Student: The target is a molybdate transport system regulatory protein from Pseudomonadota: MPDHPRLTPRLRLKLDQDIALGPGKAQLLEAIADSHSISAAAKHLGMSYRRAWLLVDTMNQCFRNPLVQTATGGRQGGGAELSELGHHVLGLYRRYEQRLLNCPELGELEQLIQPGSSDTLHKTQTE

The starting design is a nanobody: EVQLVESGGGVVQPGGSLRLSCAASGFSISNYAMYWYRQAAGIERELIASIGRRGMAEYVDSVKGRFTISRDNSENTMYLQMNSLRAEDTGLYYCAAERSRRDVTLEYWGQGTLVTVSS

Modelled complex:
């Protein structure tokens, strides 16, 4: 039975010294789109509200216009939604990510990794 | 040399208003998300309002509709307009500035300004 792939690409798009978009930020955009709340999205993803807010603020700064905005016709105390640009950017990112997952070079790299779970570097070296 | 200094605290009756200021020196707030925190005696410091670099603001439920956070990058100062004050708003109010850069968070805090709401 074939196993799932062991190499996982993680697409991060940098603008100067900021990470404009990456797997975590894409998940946050999706969670905001689903819940209409930065606070609820943060809770769903297991991150603090303050971290989610900073990720949103950073994304909004990186693009020509905000990706996340106050919801139109929102309830008292607001709500959050993706802007039209936010939906478009998320779509582009997810399609780009799919191209990486489907590229033949990833398959070739998979054939070159060692079998099993052995790790020549100690697993405490993390980023 | 980096400083955030809060001002505008004081004693006010229930239903009154105050405007807090958070003046920054040694850095430009234009590059930072900004926050107001509040700490009542014997209670953990709580985030009450936040404002992004492009002016998007968000509030905890207990202050929505009563408090307004704003920033003036040309004055290098953030503000909190507090209306319809209640006794439970009494506490020490702190401002904070935060910036993420290459996944490293830079964070600065003020020393706080006291707000007392008493009848």
């Amino acid at each position: 039975m074939p196993d799932h792939p062991r190499l996982t690409p993680r697409l991060r798009l940098k603008l100067d010294q900021d990470i404009a978009l990456g797997p975590g930020k894409a998940q946050l955009l999706e969670a905001i789109a689903d819940s209409h709340s930065i606070s609820a999205a943060a809770k769903h993803l297991g991150m603090s509200y303050r971290r989610a807010w900073l990720l949103v603020d950073t994304m909004n700064q990186c693009f020509r216009n905000p990706l996340v905005q106050t919801a139109t016709g929102g309830r008292q105390g607001g709500g959050a939604e993706l802007s039209e640009l936010g939906h478009h950017v998320l779509g582009l990112y997810r399609r780009y990510e799919q191209r990486l997952l489907n590229c033949p070079e990833l398959g070739e790299l998979e054939q070159l990794i060692q079998p099993g779970s052995s790790d020549t570097l100690h697993k405490t070296q993390t980023e | 040399e980096v400083q955030l200094v809060e001002s505008g605290g004081g004693v006010v009756q229930p239903g009154g208003s105050l405007r807090l200021s958070c003046a920054a020196s040694g850095f430009s707030i234009s590059n930072y998300a900004m926050y107001w925190y509040r700490q009542a005696a014997g209670i953990e410091r709580e985030l009450i309002a936040s404002i992004g670099r492009r002016g998007m603001a968000e509030y905890v439920d207990s202050v929505k509709g009563r408090f307004t956070i704003s920033r003036d990058n040309s004055e290098n100062t953030m503000y909190l307009q507090m209306n319809s004050l209640r006794a439970e708003d009494t506490g020490l109010y702190y401002c904070a500035a935060e910036r993420s850069r290459r996944d490293v968070t830079l964070e600065y805090w003020g020393q706080g300004t006291l707000v007392t709401v008493s009848s």

How does it sit on the target?

Tutor: With each chain numbered sequentially, binder Y35, S50, M56 and E58 gather around W53 on a target helix, while binder Y37, E98 and E107 engage target R50. In CDR2, R53 pairs with target D57, and CDR3 reaches target L54, Q17 and R12. These structures, and every verdict on binding, are computed rather than measured.

Student: Does R102→S make the nanobody bind better?

Tutor: No, predicted binding stays about the same. In CDR3, R102 rests against target Q17, and their backbones share a hydrogen bond. Serine keeps that bond and trades the packing for another hydrogen bond to the Q17 backbone, apparently an even exchange. The starting design stays.

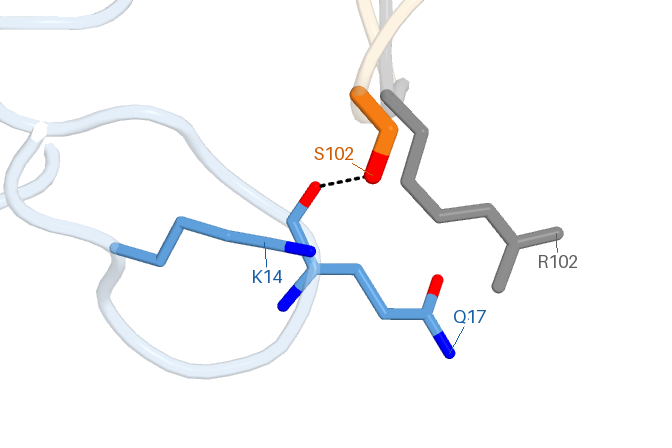
R102→S beside target K14 and Q17, with the old side chain gray, the new one orange and target residues blue. Each close-up shows one of several predicted models, with close polar atoms joined by dashes; the discussion ignores those that don't recur across predictions.

Student: Would E98→P count as an affinity-maturing mutation?

Tutor: No, it erodes predicted affinity. E98 in CDR3 forms a salt bridge with target R50 and lies against both R50 and L54. The proline variant cannot be placed reliably, so its contacts are unknown, but it gives up the charge and may distort the loop.

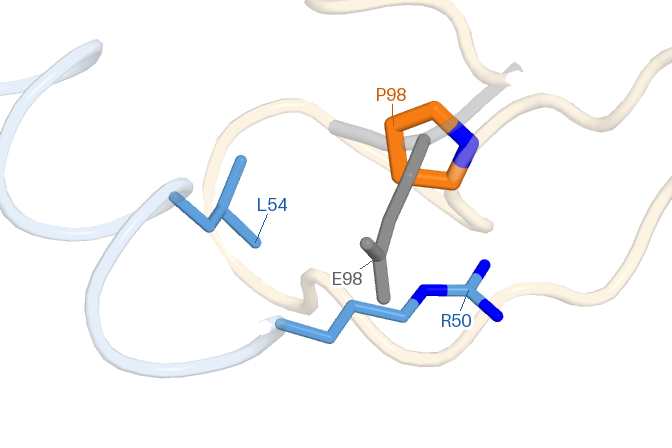
E98→P laid onto the earlier design's pose, with target R50 and L54.

Student: After G52→S, does the nanobody bind more or less avidly?

Tutor: Less avidly, the prediction suggests. G52 in CDR2 only grazes target W53 and D57, and with serine no dependable binding arrangement emerges. Perhaps there is no room for a side chain, or the loop needs glycine's backbone freedom.

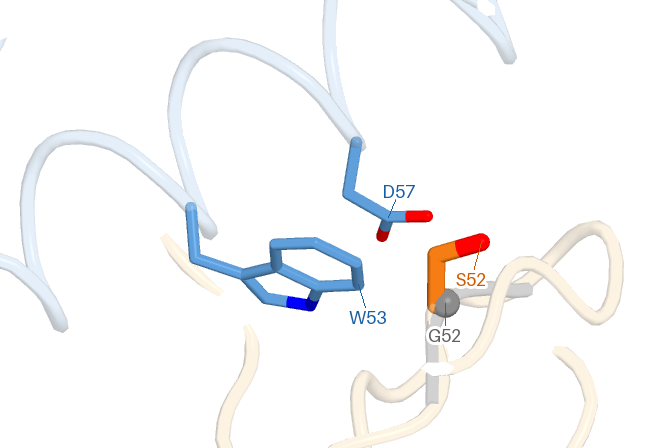
G52→S laid onto the earlier design's pose, with target W53 and D57.

Student: Describe how the S100→L variant binds compared with the best design so far.

Tutor: It is predicted to bind far more tightly, and the mutation is carried forward. Both residues sit against target L54 from CDR3, but leucine offers a larger nonpolar surface, which probably buries that hydrophobic side chain better. The gain comes even though binder R102 stops packing against target Q17.

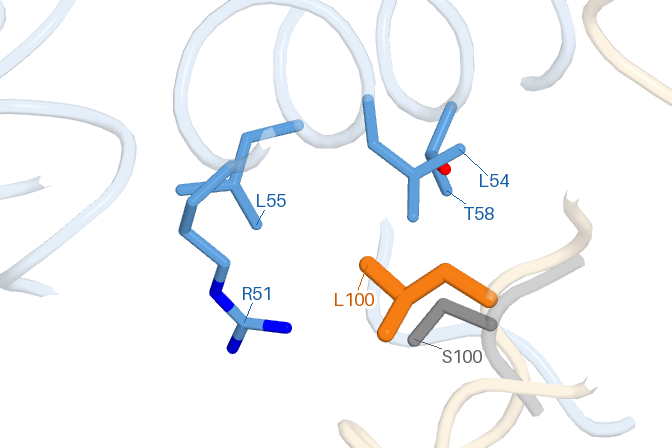
S100→L with target R51, L54, L55 and T58.

Student: After R54→M, does binding go down?

Tutor: Yes, predicted binding goes down. R54 in CDR2 hydrogen-bonds to the backbone of target N60, F63 and R64. Methionine leans on target N60 and P66, but its side chain cannot donate hydrogen bonds, and the packing seems a poor substitute.

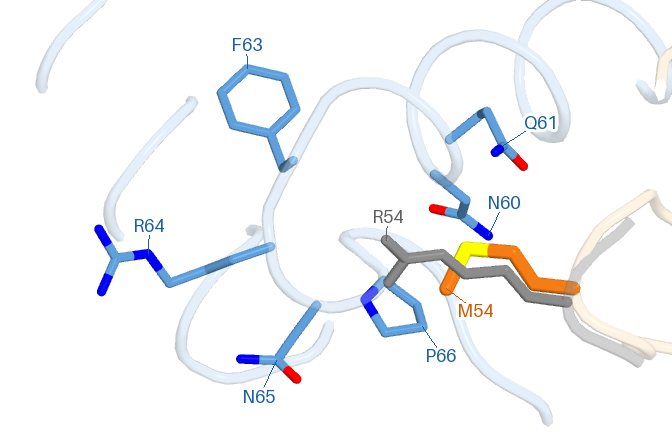
R54→M with target N60, Q61 and F63 through P66.

Student: In deciding what to keep, should we expect R102→G to bind worse than the best design so far?

Tutor: No, it is expected to bind better, so it joins L100. In the L100 design, binder R102 lies near target K14, another positive charge. Glycine removes that likely repulsion while its backbone hydrogen-bonds to that of target Q17. Serine also removed the charge, without benefit in the starting design, so glycine's flexibility or the presence of L100 may matter too.

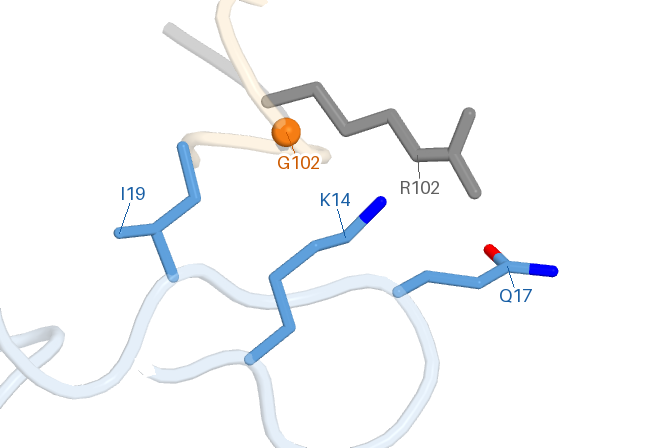
R102→G with target K14, Q17 and I19.

Student: Does G102→M improve binding?

Tutor: No, the modelled binding is worse, and glycine stays. Methionine preserves the backbone bond to target Q17 and adds packing against target K14, Q17 and I19. Those added contacts do not explain the loss, though it fits the idea that this position benefits from a flexible backbone.

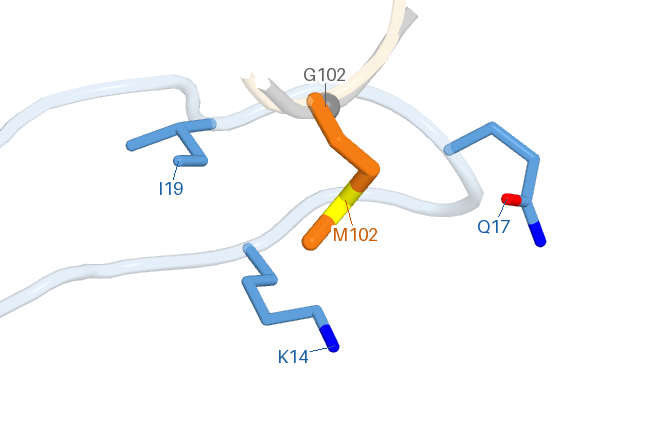
G102→M with target K14, Q17 and I19.

Student: Would M56→T mature affinity?

Tutor: No, computed affinity falls sharply. M56 in CDR2 stretches across target W53, V68 and Q69, whereas the short, branched threonine hardly reaches W53. Target Y49 also loses its packing with binder L47 and its hydrogen bond with binder E58, which suggests that the long side chain helps seat the neighboring surface.

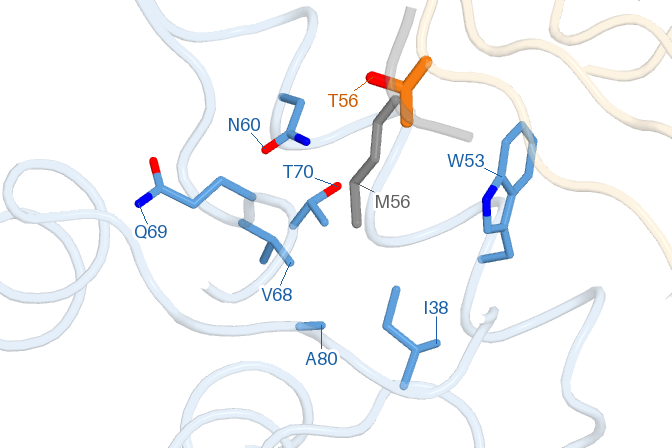
M56→T with target residues including W53, V68 and Q69.

Student: With E58→L, is binding more or less avid?

Tutor: Less avid, by prediction. E58 in CDR2 hydrogen-bonds to target Y49 and rests on target W53. Leucine keeps the W53 contact and picks up target I38, but it cannot accept a hydrogen bond from the tyrosine, which is probably the greater loss.

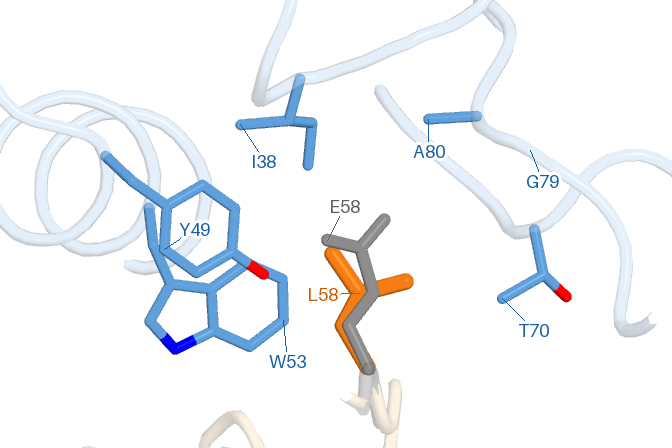
E58→L with target residues including I38, Y49 and W53.

Student: How does the A97→E variant compare with the best design so far?

Tutor: It is predicted to bind far more weakly. A97, at the base of CDR3, makes no lasting contact with the target, and the glutamate variant has no trustworthy placement, so contacts cannot explain this. A larger, charged side chain may disturb the nanobody's own packing beneath the loop.

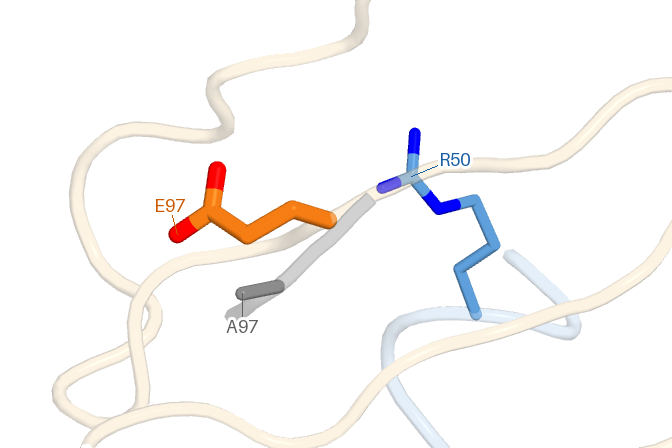
A97→E with target R50.

Student: Does binding drop after L106→T?

Tutor: No, predicted binding rises instead, and T106 is kept alongside L100 and G102. Neither leucine nor threonine at this CDR3 position touches the target consistently. Elsewhere, binder R54 gains packing against target Q61, but the contacts give no direct explanation. An effect on loop shape is possible.

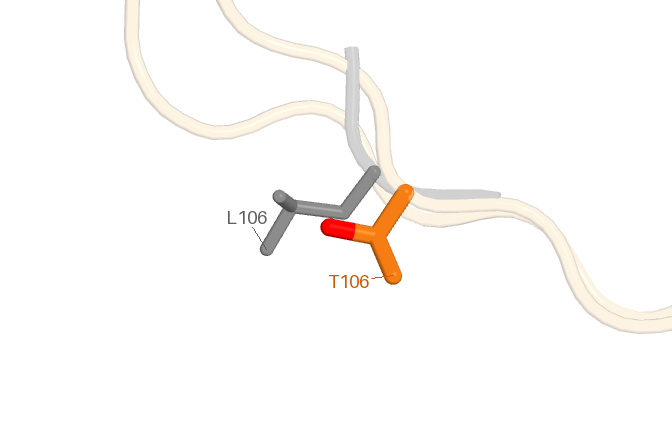
L106→T, with no target residue close enough to be drawn.

Student: With T106 in place, should E58→L bind worse than the best design so far?

Tutor: Yes, it is expected to bind worse. Leucine again touches target I38 and W53 while giving up the hydrogen bond to target Y49. Seeing the same trade in both backgrounds strengthens the case for a polar partner for that tyrosine.

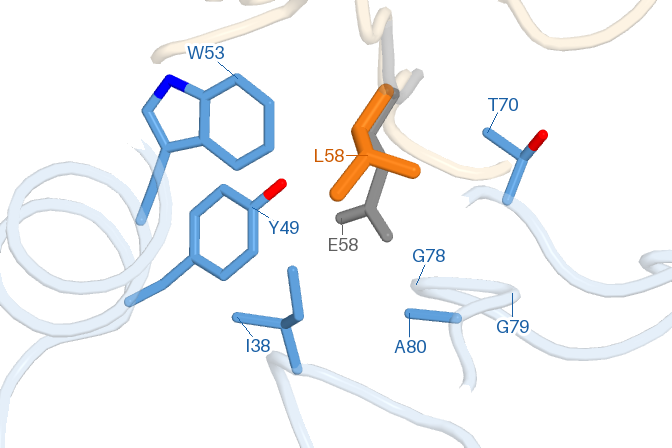
E58→L in the T106 design, with target residues including I38, Y49 and W53.

Student: Does G52→R make it bind better?

Tutor: No, predicted binding is far worse. Glycine just brushes target W53 and D57, and the arginine variant finds no convincing position on the target. Although an acidic residue is nearby to pair with, both arginine and serine fare poorly here, pointing to limited space or a backbone shape that needs glycine.

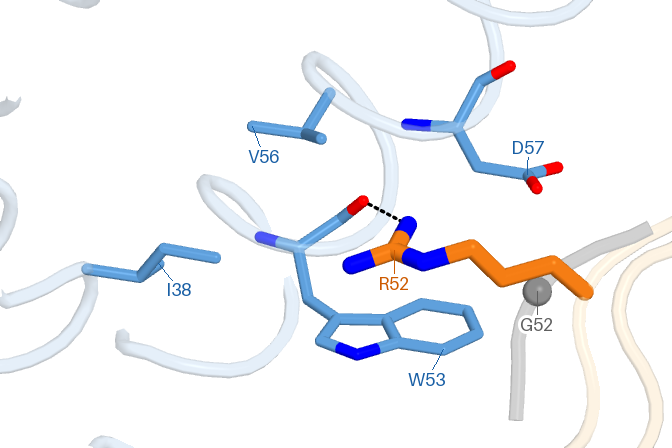
G52→R with target I38, W53, V56 and D57.

Student: Is Y35→F an affinity-maturing mutation?

Tutor: No, it lowers modelled affinity. Y35 in CDR1 lies against target R50 and W53, while phenylalanine retains only R50. Binder L100 also loses its contact with target L54. New packing appears, of binder Y37 on target R50 and binder E58 on target I38 and Y49, but apparently does not compensate. The hydroxyl may help set how the surfaces meet.

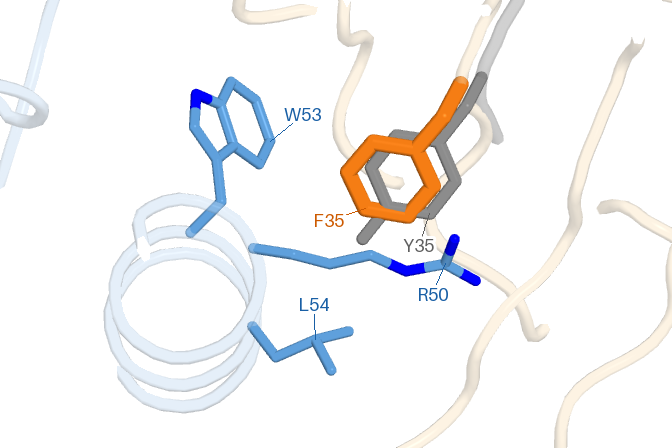
Y35→F with target R50, W53 and L54.

Student: And after Y35→S, does it bind more or less avidly?

Tutor: Less avidly, according to the prediction. Serine loses the contact with target W53 and only skims target R50, although binder R54 gains packing on target N60. Since neither a ring alone nor a small hydroxyl side chain matches tyrosine, the position seems to use both features.

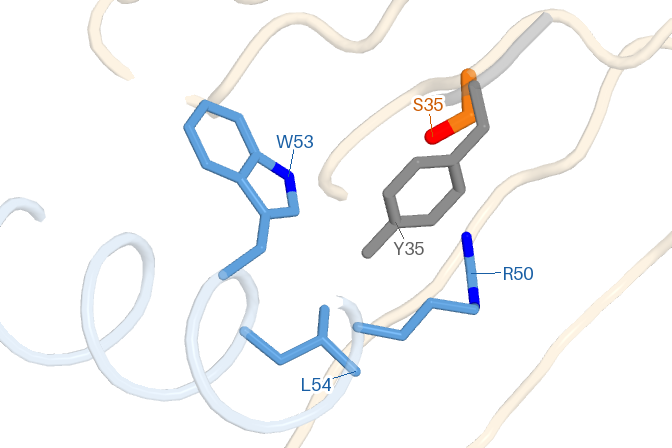
Y35→S with target R50, W53 and L54.

Student: Describe how L100→Y binds relative to the best design so far.

Tutor: Its computed binding is far weaker, so leucine stays. Tyrosine still meets target L54, and framework residue K64 gains packing and a hydrogen bond with the backbone of target G77, so the contacts alone do not account for the drop. Plausibly serine is too small and polar for this spot, and tyrosine too bulky.

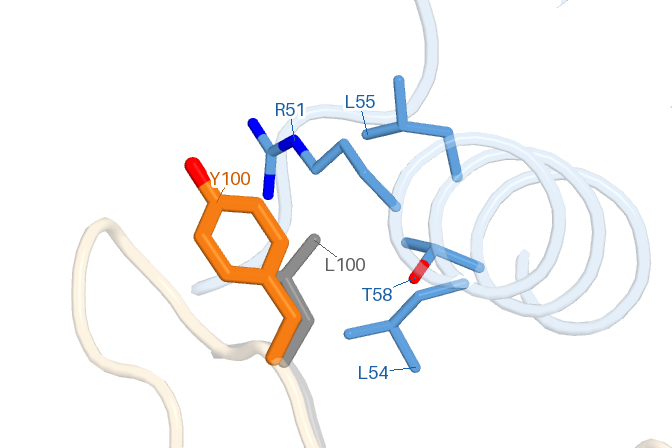
L100→Y with target R51, L54, L55 and T58.

Student: Which design is best overall?

Tutor: The one carrying S100→L + R102→G + L106→T, which is predicted to bind far better than the start and has a confidently modelled interface. Its sequence is: EVQLVESGGGVVQPGGSLRLSCAASGFSISNYAMYWYRQAAGIERELIASIGRRGMAEYVDSVKGRFTISRDNSENTMYLQMNSLRAEDTGLYYCAAERLRGDVTTEYWGQGTLVTVSS

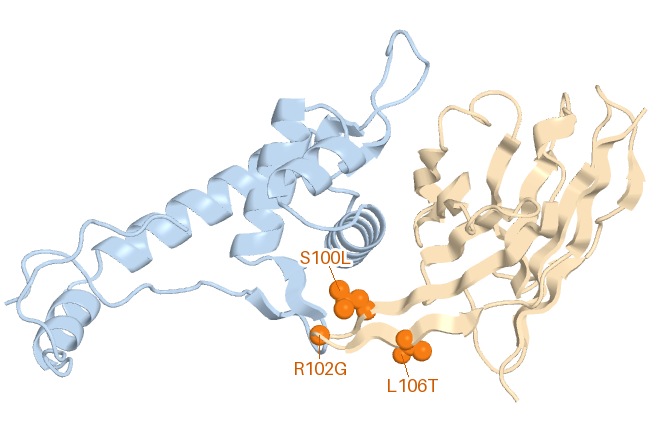
The whole final complex, with the target pale blue, the binder pale orange and the side chains that differ from the start as orange spheres.

Student: What does this target want from a binder?

Tutor: The predictions favor a close fit around the target helix bearing Y49, R50, W53 and L54. On the binder, that means leucine at 100 against target L54, a long methionine at 56 over target W53, and tyrosine at 35 against target R50 and W53. Polar partners complete the fit: glutamate at 98 for target R50, glutamate at 58 for target Y49, and arginine at 54 for the backbone of target N60, F63 and R64.

They also favor glycine at binder positions 52 and 102, alanine at 97 and threonine at 106, possibly for the sake of loop shape. They argue against adding bulk at 52, 97 or 102, placing tyrosine at 100, shortening 35 or 56, and trading the hydrogen bonds at 54 and 58 for nonpolar contact.